# Tuning a minibinder against a winged helix-turn-helix regulator

The surface covered by this binder is mostly helical, a stretch of leucine, isoleucine and phenylalanine side chains mixed with polar and charged ones. It belongs to a winged helix-turn-helix transcriptional regulator from Zhenhengia, and the sequence here may be just one domain of that protein.

Target sequence: MTLAIQIFKALSDETRVTILLLLAQQNVCAKGISKRLNISEAAVSQHIKILKEAGIIIGYKQGYRVHYSVNEDTLNTLITFINDLKVSVSSVKDTSCPMRENCPKTCCHLKTQGGE

The binder is a 75-residue miniprotein that lays two helices across this surface.

Starting design: GSSERSAFERALEELLRFFERELRRLEREFRRLRRGRYLSRRERLRLIRGMSFFARRFTRIFDRLIEERERQRSS

The two are predicted to dock like this:
Amino acid sequence: MTLAIQIFKALSDETRVTILLLLAQQNVCAKGISKRLNISEAAVSQHIKILKEAGIIIGYKQGYRVHYSVNEDTLNTLITFINDLKVSVSSVKDTSCPMRENCPKTCCHLKTQGGE
Amino acid sequence: GSSERSAFERALEELLRFFERELRRLEREFRRLRRGRYLSRRERLRLIRGMSFFARRFTRIFDRLIEERERQRSS
């Protein structure tokens, strides 16, 4: 599973996107997130774990707490991924796929001719 | 050229073009937010919902593509 797919899955939850937007404007610790969203610190910790594992946020020490910031490259990663998929779909019609019978129709796309 | 692409190919290509346009729009809005642009409560909620809906829809489509690929390999 690519990093881009992990990012999409992490952002499929409104609470995690809310956390992301909060961090876009101010680096805060988990307790600060909990207070602003009015959800438990345990729930925040679970969401933070998912966001960190996807590379969307970065933790750093500030004083005696860990604060979080946004990874600036996150959305560019997604844009690049979508653009690469677009190119792959557009190119498939001229490609024979030797795995056609064994591939999802969407994977091989559809334009396999036996040879030329 | 060729007589036609499958309806599925055409639909997928159009969906990916739509996803790219929406993602670029979301990226621009996010960067403006990072630079300190004020967002009203309504604008913030719209961005939250837009981003999560976009990500959820893409994930569902991608998961279905993987499941179809695995089903064809198993059958």
């Amino acid at each position: 599973m690519t990093l881009a797919i992990q990012i999409f899955k992490a952002l499929s939850d409104e609470t995690r996107v809310t956390i992301l937007l909060l961090l876009a404007q101010q680096n805060v610790c988990a307790k600060g997130i909990s207070k602003r969203l009015n959800i438990s610190e345990a729930a925040v910790s679970q969401h933070i774990k998912i966001l960190k594992e996807a590379g969307i946020i970065i933790g750093y020490k500030q004083g005696y707490r860990v604060h979080y910031s946004v990874n600036e490259d996150t959305l560019n990663t997604l844009i690049t991924f979508i653009n690469d998929l677009k190119v792959s779909v557009s190119s498939v019609k001229d490609t024979s796929c030797p795995m056609r019978e064994n591939c999802p129709k969407t994977c091989c796309h559809l334009k396999t001719q036996g040879g030329e | 050229g060729s007589s036609e692409r499958s309806a599925f190919e055409r639909a997928l290509e159009e969906l990916l073009r739509f996803f790219e346009r929406e993602l670029r729009r979301l990226e621009r809005e996010f960067r403006r937010l990072r630079r300190g642009r004020y967002l009203s409560r309504r604008e913030r909620l719209r961005l939250i919902r837009g981003m999560s809906f976009f990500a959820r829809r893409f994930t569902r489509i991608f998961d279905r593509l993987i499941e179809e690929r695995e089903r064809q390999r198993s059958s």

All the structures and binding outcomes here are computed, and none has been measured. Each variant is built from the working design, the best one so far, and compared with it. Mutations carry forward only when the variant improves on it.

## S6→R

Binder S6 sits in a loop and has no lasting contact with the target. Does arginine here help or harm binding?

Neither, really, by prediction, so serine stays. The arginine finds no steady partner either, which probably explains the indifference.

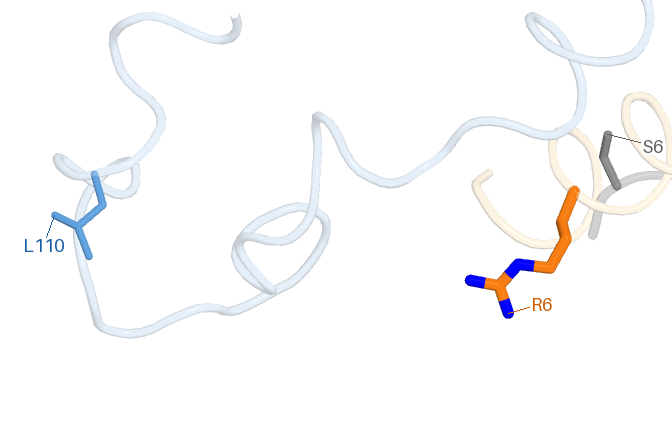
S6→R with target L110, showing the old side chain in gray, the new one in orange and the target in blue. Only one of the repeated predictions is pictured each time, with dashes for its possible hydrogen bonds; the discussion ignores those that don't recur across predictions.

## R34→F + E68→D + R73→L

On binder helix 1, R34 rests against target A24, hydrogen-bonds to its backbone and forms a salt bridge with target E72. Binder E68 and R73, on helix 2, make no steady target contact. Is this variant likely to gain or lose affinity?

It is predicted to lose a great deal. Phenylalanine touches target V70 and E72 but cannot replace arginine's polar bonds, and binder E13 loses its hydrogen bond to target S90. Position 34 is the natural suspect, though it is not changed alone.

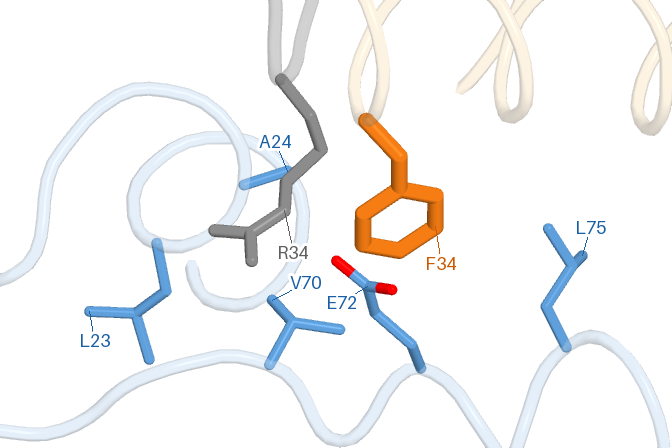
R34→F among target L23, A24, V70, E72 and L75.

## E20→Y + L33→V + F54→V

On helix 1, binder E20 forms a salt bridge with target K86, and L33 touches target L21, A24 and Q25. On helix 2, F54 meets target F8. What happens to binding when all three change?

Predicted binding improves, and this becomes the working design. Y20 lies against target I79 and N83, V33 keeps target L21 and Q25, and V54 leaves the interface. Binder L23 also gains target F8 and I82. Better nonpolar packing may outweigh the lost salt bridge, but no single mutation can take the credit.

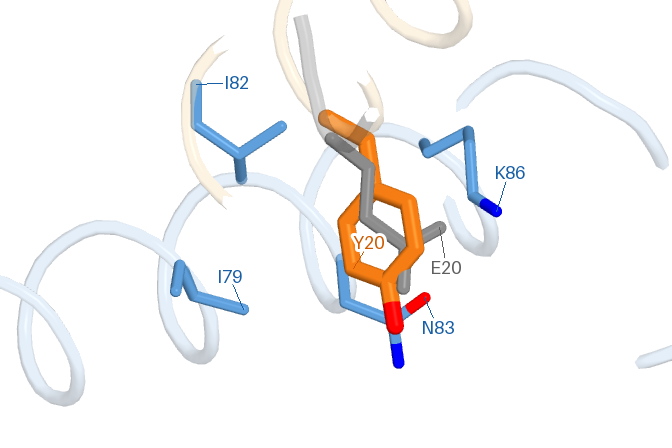
E20→Y with target I79, I82, N83 and K86.

## F19→H

Binder F19, on helix 1, leans on target I82. Does histidine help or harm?

It harms predicted binding. Histidine makes no steady contact, the binder shifts, and its Y20 comes away from target I79 and N83. A smaller, more polar ring seems a poor partner for isoleucine.

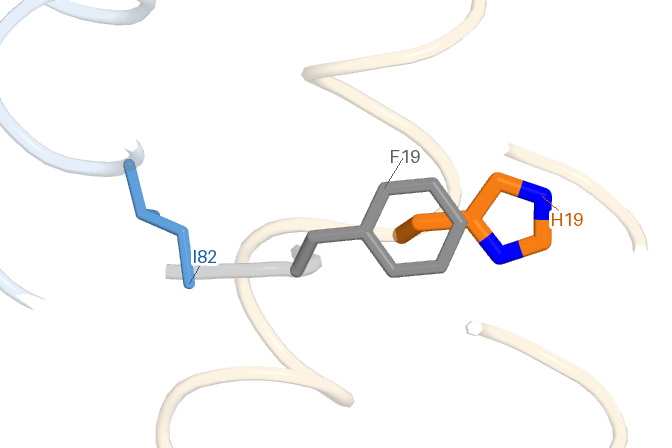
F19→H beside target I82.

## F30→L

From helix 1, binder F30 reaches target L20, A24, V70 and L75. Is affinity likely to rise or fall with leucine?

It is expected to fall sharply. Leucine touches only target L21 and A24, and binder R34 loses its hydrogen bond to the target backbone. Though still hydrophobic, leucine appears too small to span this patch.

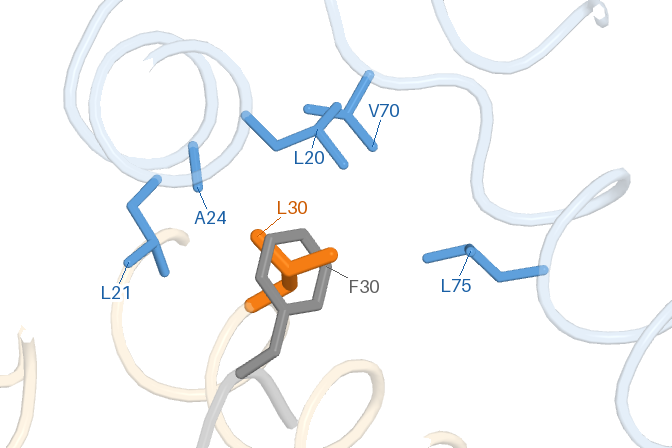
F30→L among target L20, L21, A24, V70 and L75.

## L16→M + F30→Y + R56→V

Binder L16, on helix 1, touches target I82, L85 and K86, while F30 occupies its hydrophobic patch. On helix 2, R56 hydrogen-bonds with target S12. How does binding fare?

It is severely impaired in the prediction, and the binder cannot be placed reliably. Burying tyrosine's hydroxyl could be costly, but there are no trustworthy contacts to show which mutation is responsible.

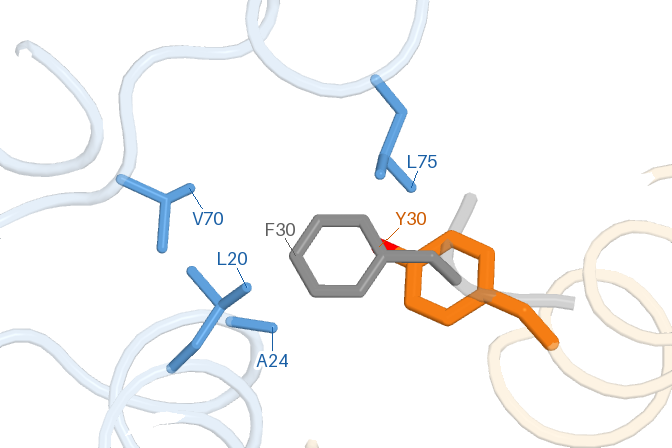
F30→Y overlaid on the earlier design's pose, with target L20, A24, V70 and L75.

## L16→M

Here only binder L16 changes, beside target I82, L85 and K86. Does methionine help or harm on its own?

It harms modelled binding, though less than the triple mutation does. Methionine retains only target L85, and the binder moves, losing contacts at its Y20 and L23. Leucine's branched shape may seat the helix better than a flexible chain.

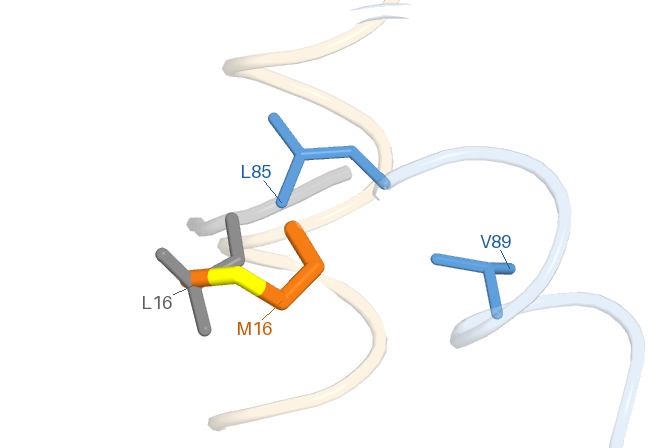
L16→M with target L85 and V89, the old binder overlaid on the new pose.

## A55→S

Binder A55, on helix 2, nestles against target F8 and L11. Is serine likely to gain or lose affinity?

It is predicted to gain, and S55 joins the working design. Serine keeps alanine's contacts, and its backbone hydrogen-bonds to target S12, restoring a bond seen in the starting design. It is apparently small enough to fit, and may subtly adjust how the helix sits.

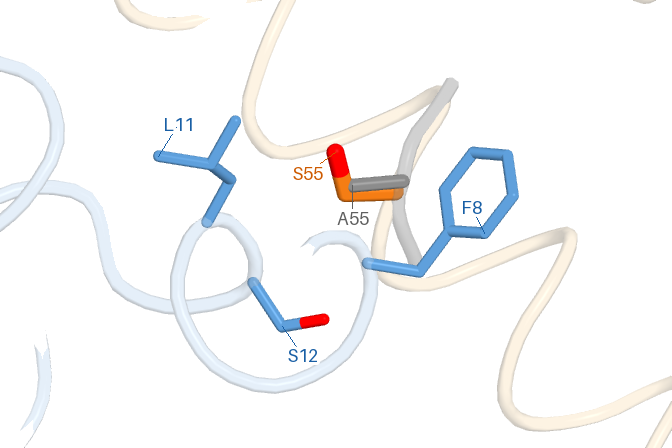
A55→S with target F8, L11 and S12.

## R56→G

Binder R56 engages target S12 through both its backbone and its side chain. What becomes of binding with glycine?

Predicted binding is essentially unchanged, and arginine stays. Glycine preserves the backbone hydrogen bond, while binder Y20 picks up target K86. The arginine side chain thus seems to contribute little, despite its contacts.

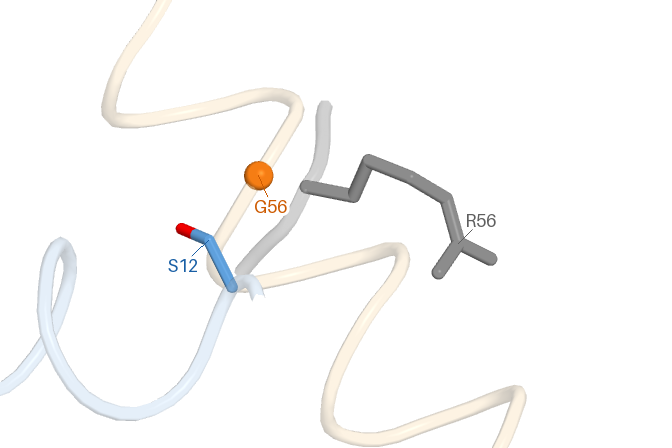
R56→G beside target S12.

## E9→W + L23→T + F30→L

Along binder helix 1, E9 grazes target V89, L23 sits among target F8, L78, I79 and I82, and F30 covers target L20, L21, A24, V70 and L75. Do these mutations help or harm?

They do great harm to predicted binding. In a shifted pose, tryptophan reaches target V89, V92, S96 and P98, but T23 loses target F8 and L30 loses target V70 and L75. New contacts at the edge apparently cannot pay for thinner packing in the middle.

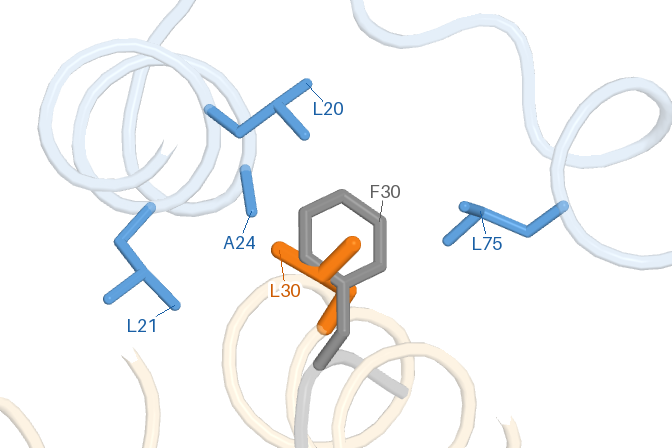
F30→L with target L20, L21, A24 and L75, the old binder overlaid on the new pose.

## F30→L

This mutation returns alone, now in a binder carrying S55, where F30 spans target L20, L21, A24, V70 and L75. Should affinity rise or fall?

Computed affinity falls steeply again. Leucine misses target V70 and L75, and binder R34 lets go of target A24. This mutation is enough for a large loss, probably because the ring both fills the patch and supports neighbouring contacts.

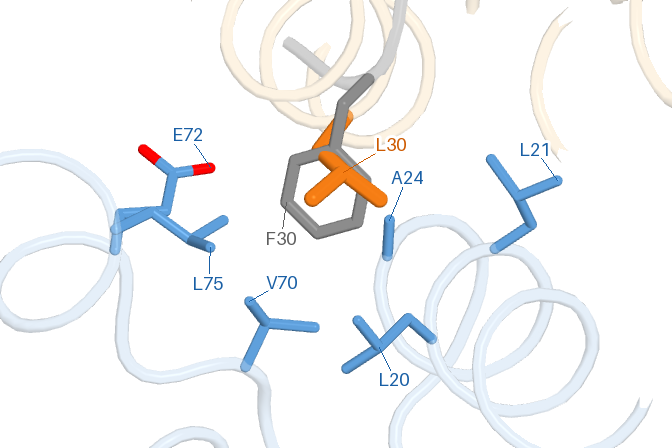
F30→L among target L20, L21, A24, V70, E72 and L75.

## R17→N

Binder R17, on helix 1, lies against target K86. How does asparagine affect binding?

Modelled binding stays about level, so the mutation is not kept. Asparagine hydrogen-bonds to target K86, while binder L23 loses target I82. The changes may cancel, or the new bond may be worth little in competition with water.

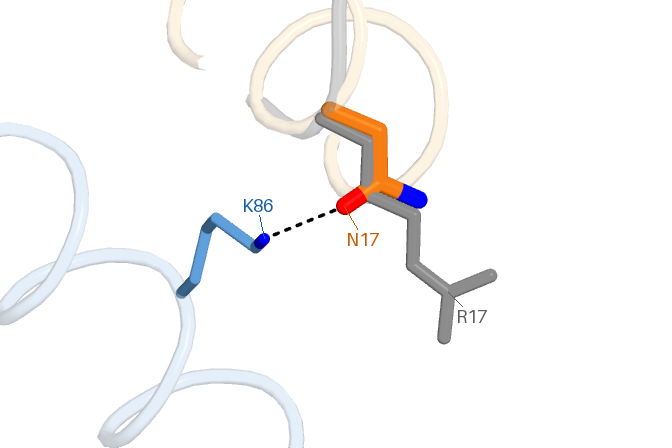
R17→N beside target K86.

## V33→S

Binder V33, late in helix 1, touches target Q25. Does serine help or harm?

It harms predicted binding badly, leaving no dependable bound arrangement. Valine's modest contact does not explain so large an effect, although serine may remove useful nonpolar cover near binder F30.

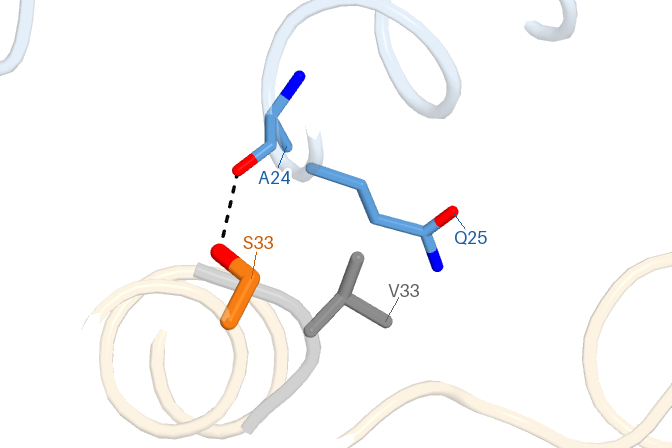
V33→S with target A24 and Q25.

## Y20→E + S52→A + F58→I

Binder Y20 rests on target I79 and N83. On helix 2, S52 touches target E14, and F58 fits among target I5, F8, F81 and I82. Is this variant likely to gain or lose affinity?

A large loss is predicted. E20 recovers its salt bridge to target K86 and A52 still meets target E14, but I58 keeps only target F8. Losing aromatic packing plausibly hurts, though this variant cannot separate the three effects.

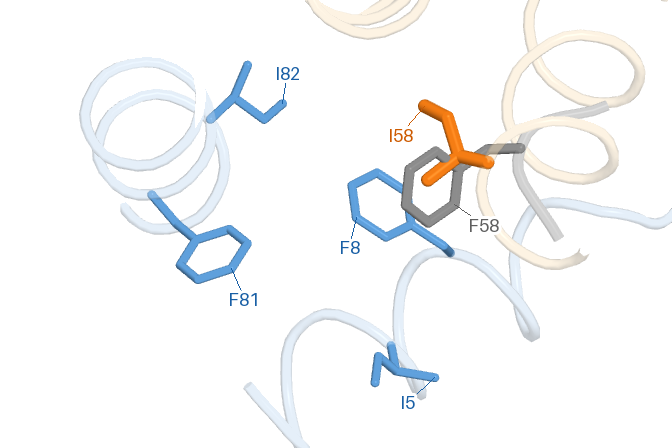
F58→I among target I5, F8, F81 and I82.

## F19→L + R34→Y + L47→R

Binder F19 contacts target I82, R34 bonds with target A24 and E72, and L47, on helix 2, touches target L21. What is the outcome for binding?

It is predicted to be greatly impaired, with no convincing placement of the binder. Tyrosine cannot form the salt bridge, and arginine at 47 would bring charge to a nonpolar contact. Either might contribute, as might the lost ring at 19.

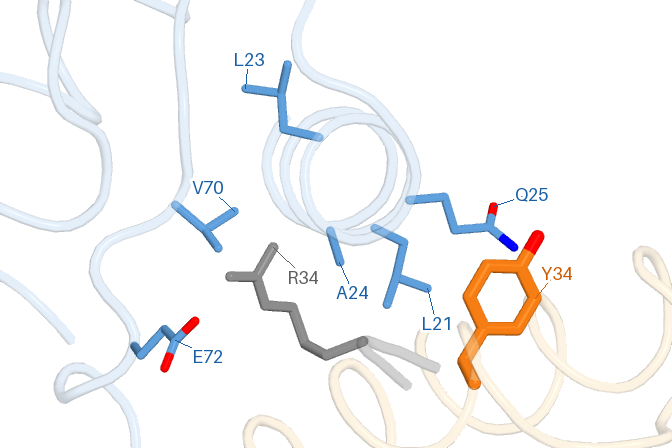
R34→Y overlaid on the earlier design's pose, with target residues including A24, Q25, V70 and E72.

## S52→A

Binder S52 sits against target E14. Does removing just its hydroxyl help or harm?

It harms computed binding severely. Alanine still touches target E14, but the binder shifts and its helix 1 loses contacts with target K86 and S90. The local contacts do not explain why. This also cautions against blaming F58→I for the earlier loss, since that variant carries S52→A too.

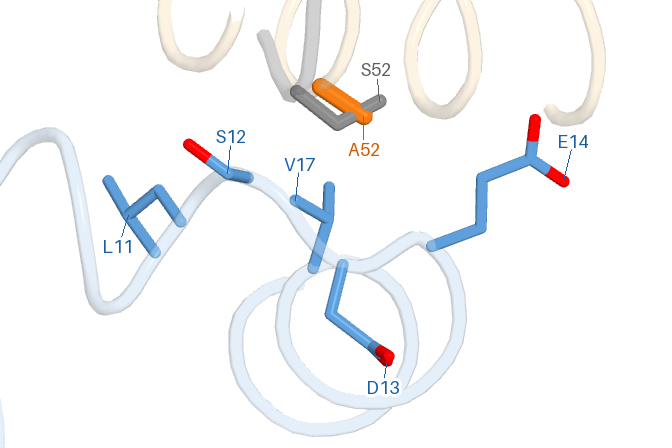
S52→A with target L11, S12, D13, E14 and V17, the old binder overlaid on the new pose.

## R17→K + L23→R + I48→L

Binder R17 touches target K86, and L23 sits among target F8, L78, I79 and I82. On helix 2, I48 meets target E14, V17, T18 and L21. Is affinity likely to go up or down?

It is expected to go far down, and the binder's position becomes uncertain. Arginine in a hydrophobic cluster is the likeliest cause, though the two conservative mutations could also matter.

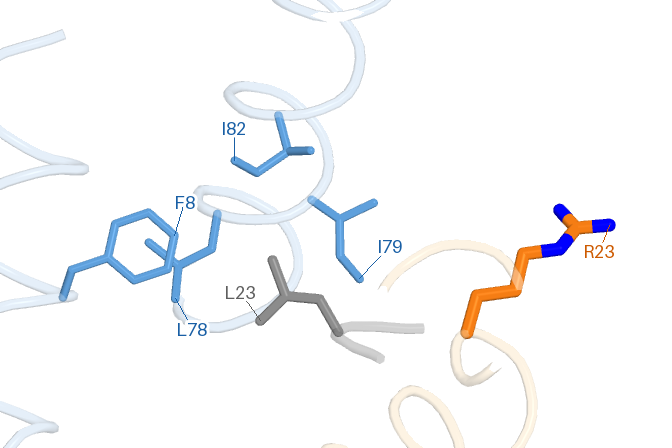
L23→R overlaid on the earlier design's pose, with target F8, L78, I79 and I82.

## L23→F + R34→K + R56→I

Binder L23 fills that same cluster, R34 bonds with target A24 and E72, and R56 holds target S12. How does binding respond to this combination?

Predicted binding is much weaker, and the pose moves. F23 loses target L78 and I79, while K34 keeps the salt bridge but not the hydrogen bond to target A24. I56 retains its backbone bond to target S12. An oversized ring and the loss of arginine's extra hydrogen-bond donors are both possible reasons.

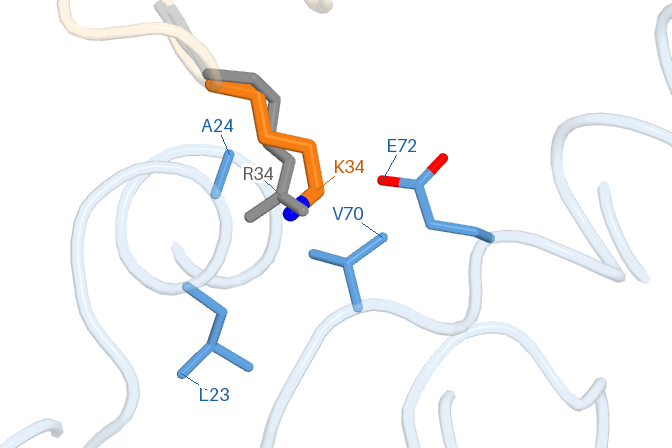
R34→K with target L23, A24, V70 and E72.

## L23→E

Binder L23 now changes alone, amid target F8, L78, I79 and I82. Does glutamate help or harm?

It does heavy harm in the prediction, and no reliable complex emerges. The likely reason is the cost of stripping water from a charged group and surrounding it with nonpolar side chains.

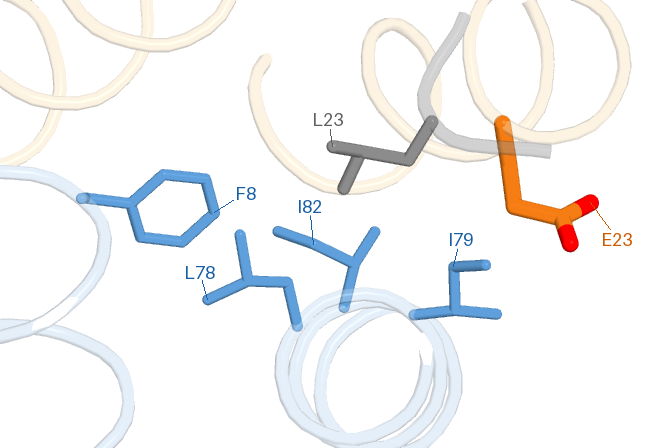
L23→E overlaid on the earlier design's pose, with target F8, L78, I79 and I82.

## The final design: E20→Y + L33→V + F54→V + A55→S

The best design overall carries these four mutations. Its predicted binding is far better than that of the starting design, and its interface is modelled with confidence.

Final sequence: GSSERSAFERALEELLRFFYRELRRLEREFRRVRRGRYLSRRERLRLIRGMSFVSRRFTRIFDRLIEERERQRSS

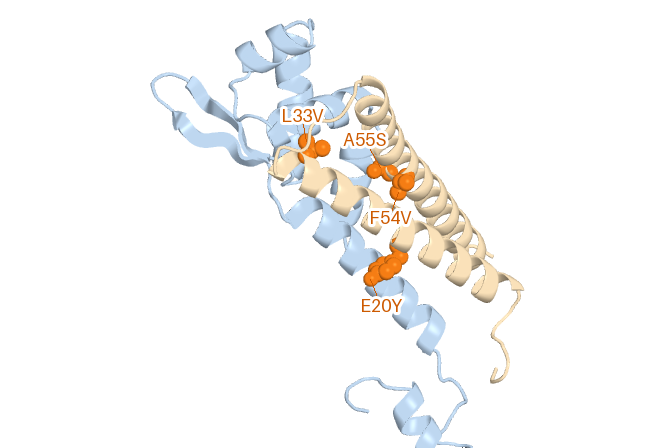
The final complex, with the target in pale blue, the binder in pale orange and side chains that differ from the start as orange spheres.

## What this target wants from a binder

The predictions favor a closely fitted hydrophobic face on binder helix 1. Position 30 wants phenylalanine, which reaches target V70 and L75 where leucine falls short. Position 23 does best with leucine against target F8, L78, I79 and I82. Leucine is preferred to methionine at 16, phenylalanine to histidine at 19, and valine to serine at 33. Tyrosine at 20 fits this face too, although its benefit is seen only together with V33 and V54.

On binder helix 2, serine is favored over alanine at both 52 and 55, near target E14 and S12. Binder I48 and F58 supply broad packing, and back on helix 1, R34 links to target A24 and E72. All three look worth keeping, though none is mutated alone. Binder positions 6, 17 and 56 tolerate the single mutations tried.

The predictions argue against putting charge into the hydrophobic face, shrinking the ring at 30, or trading central packing for contacts at the rim.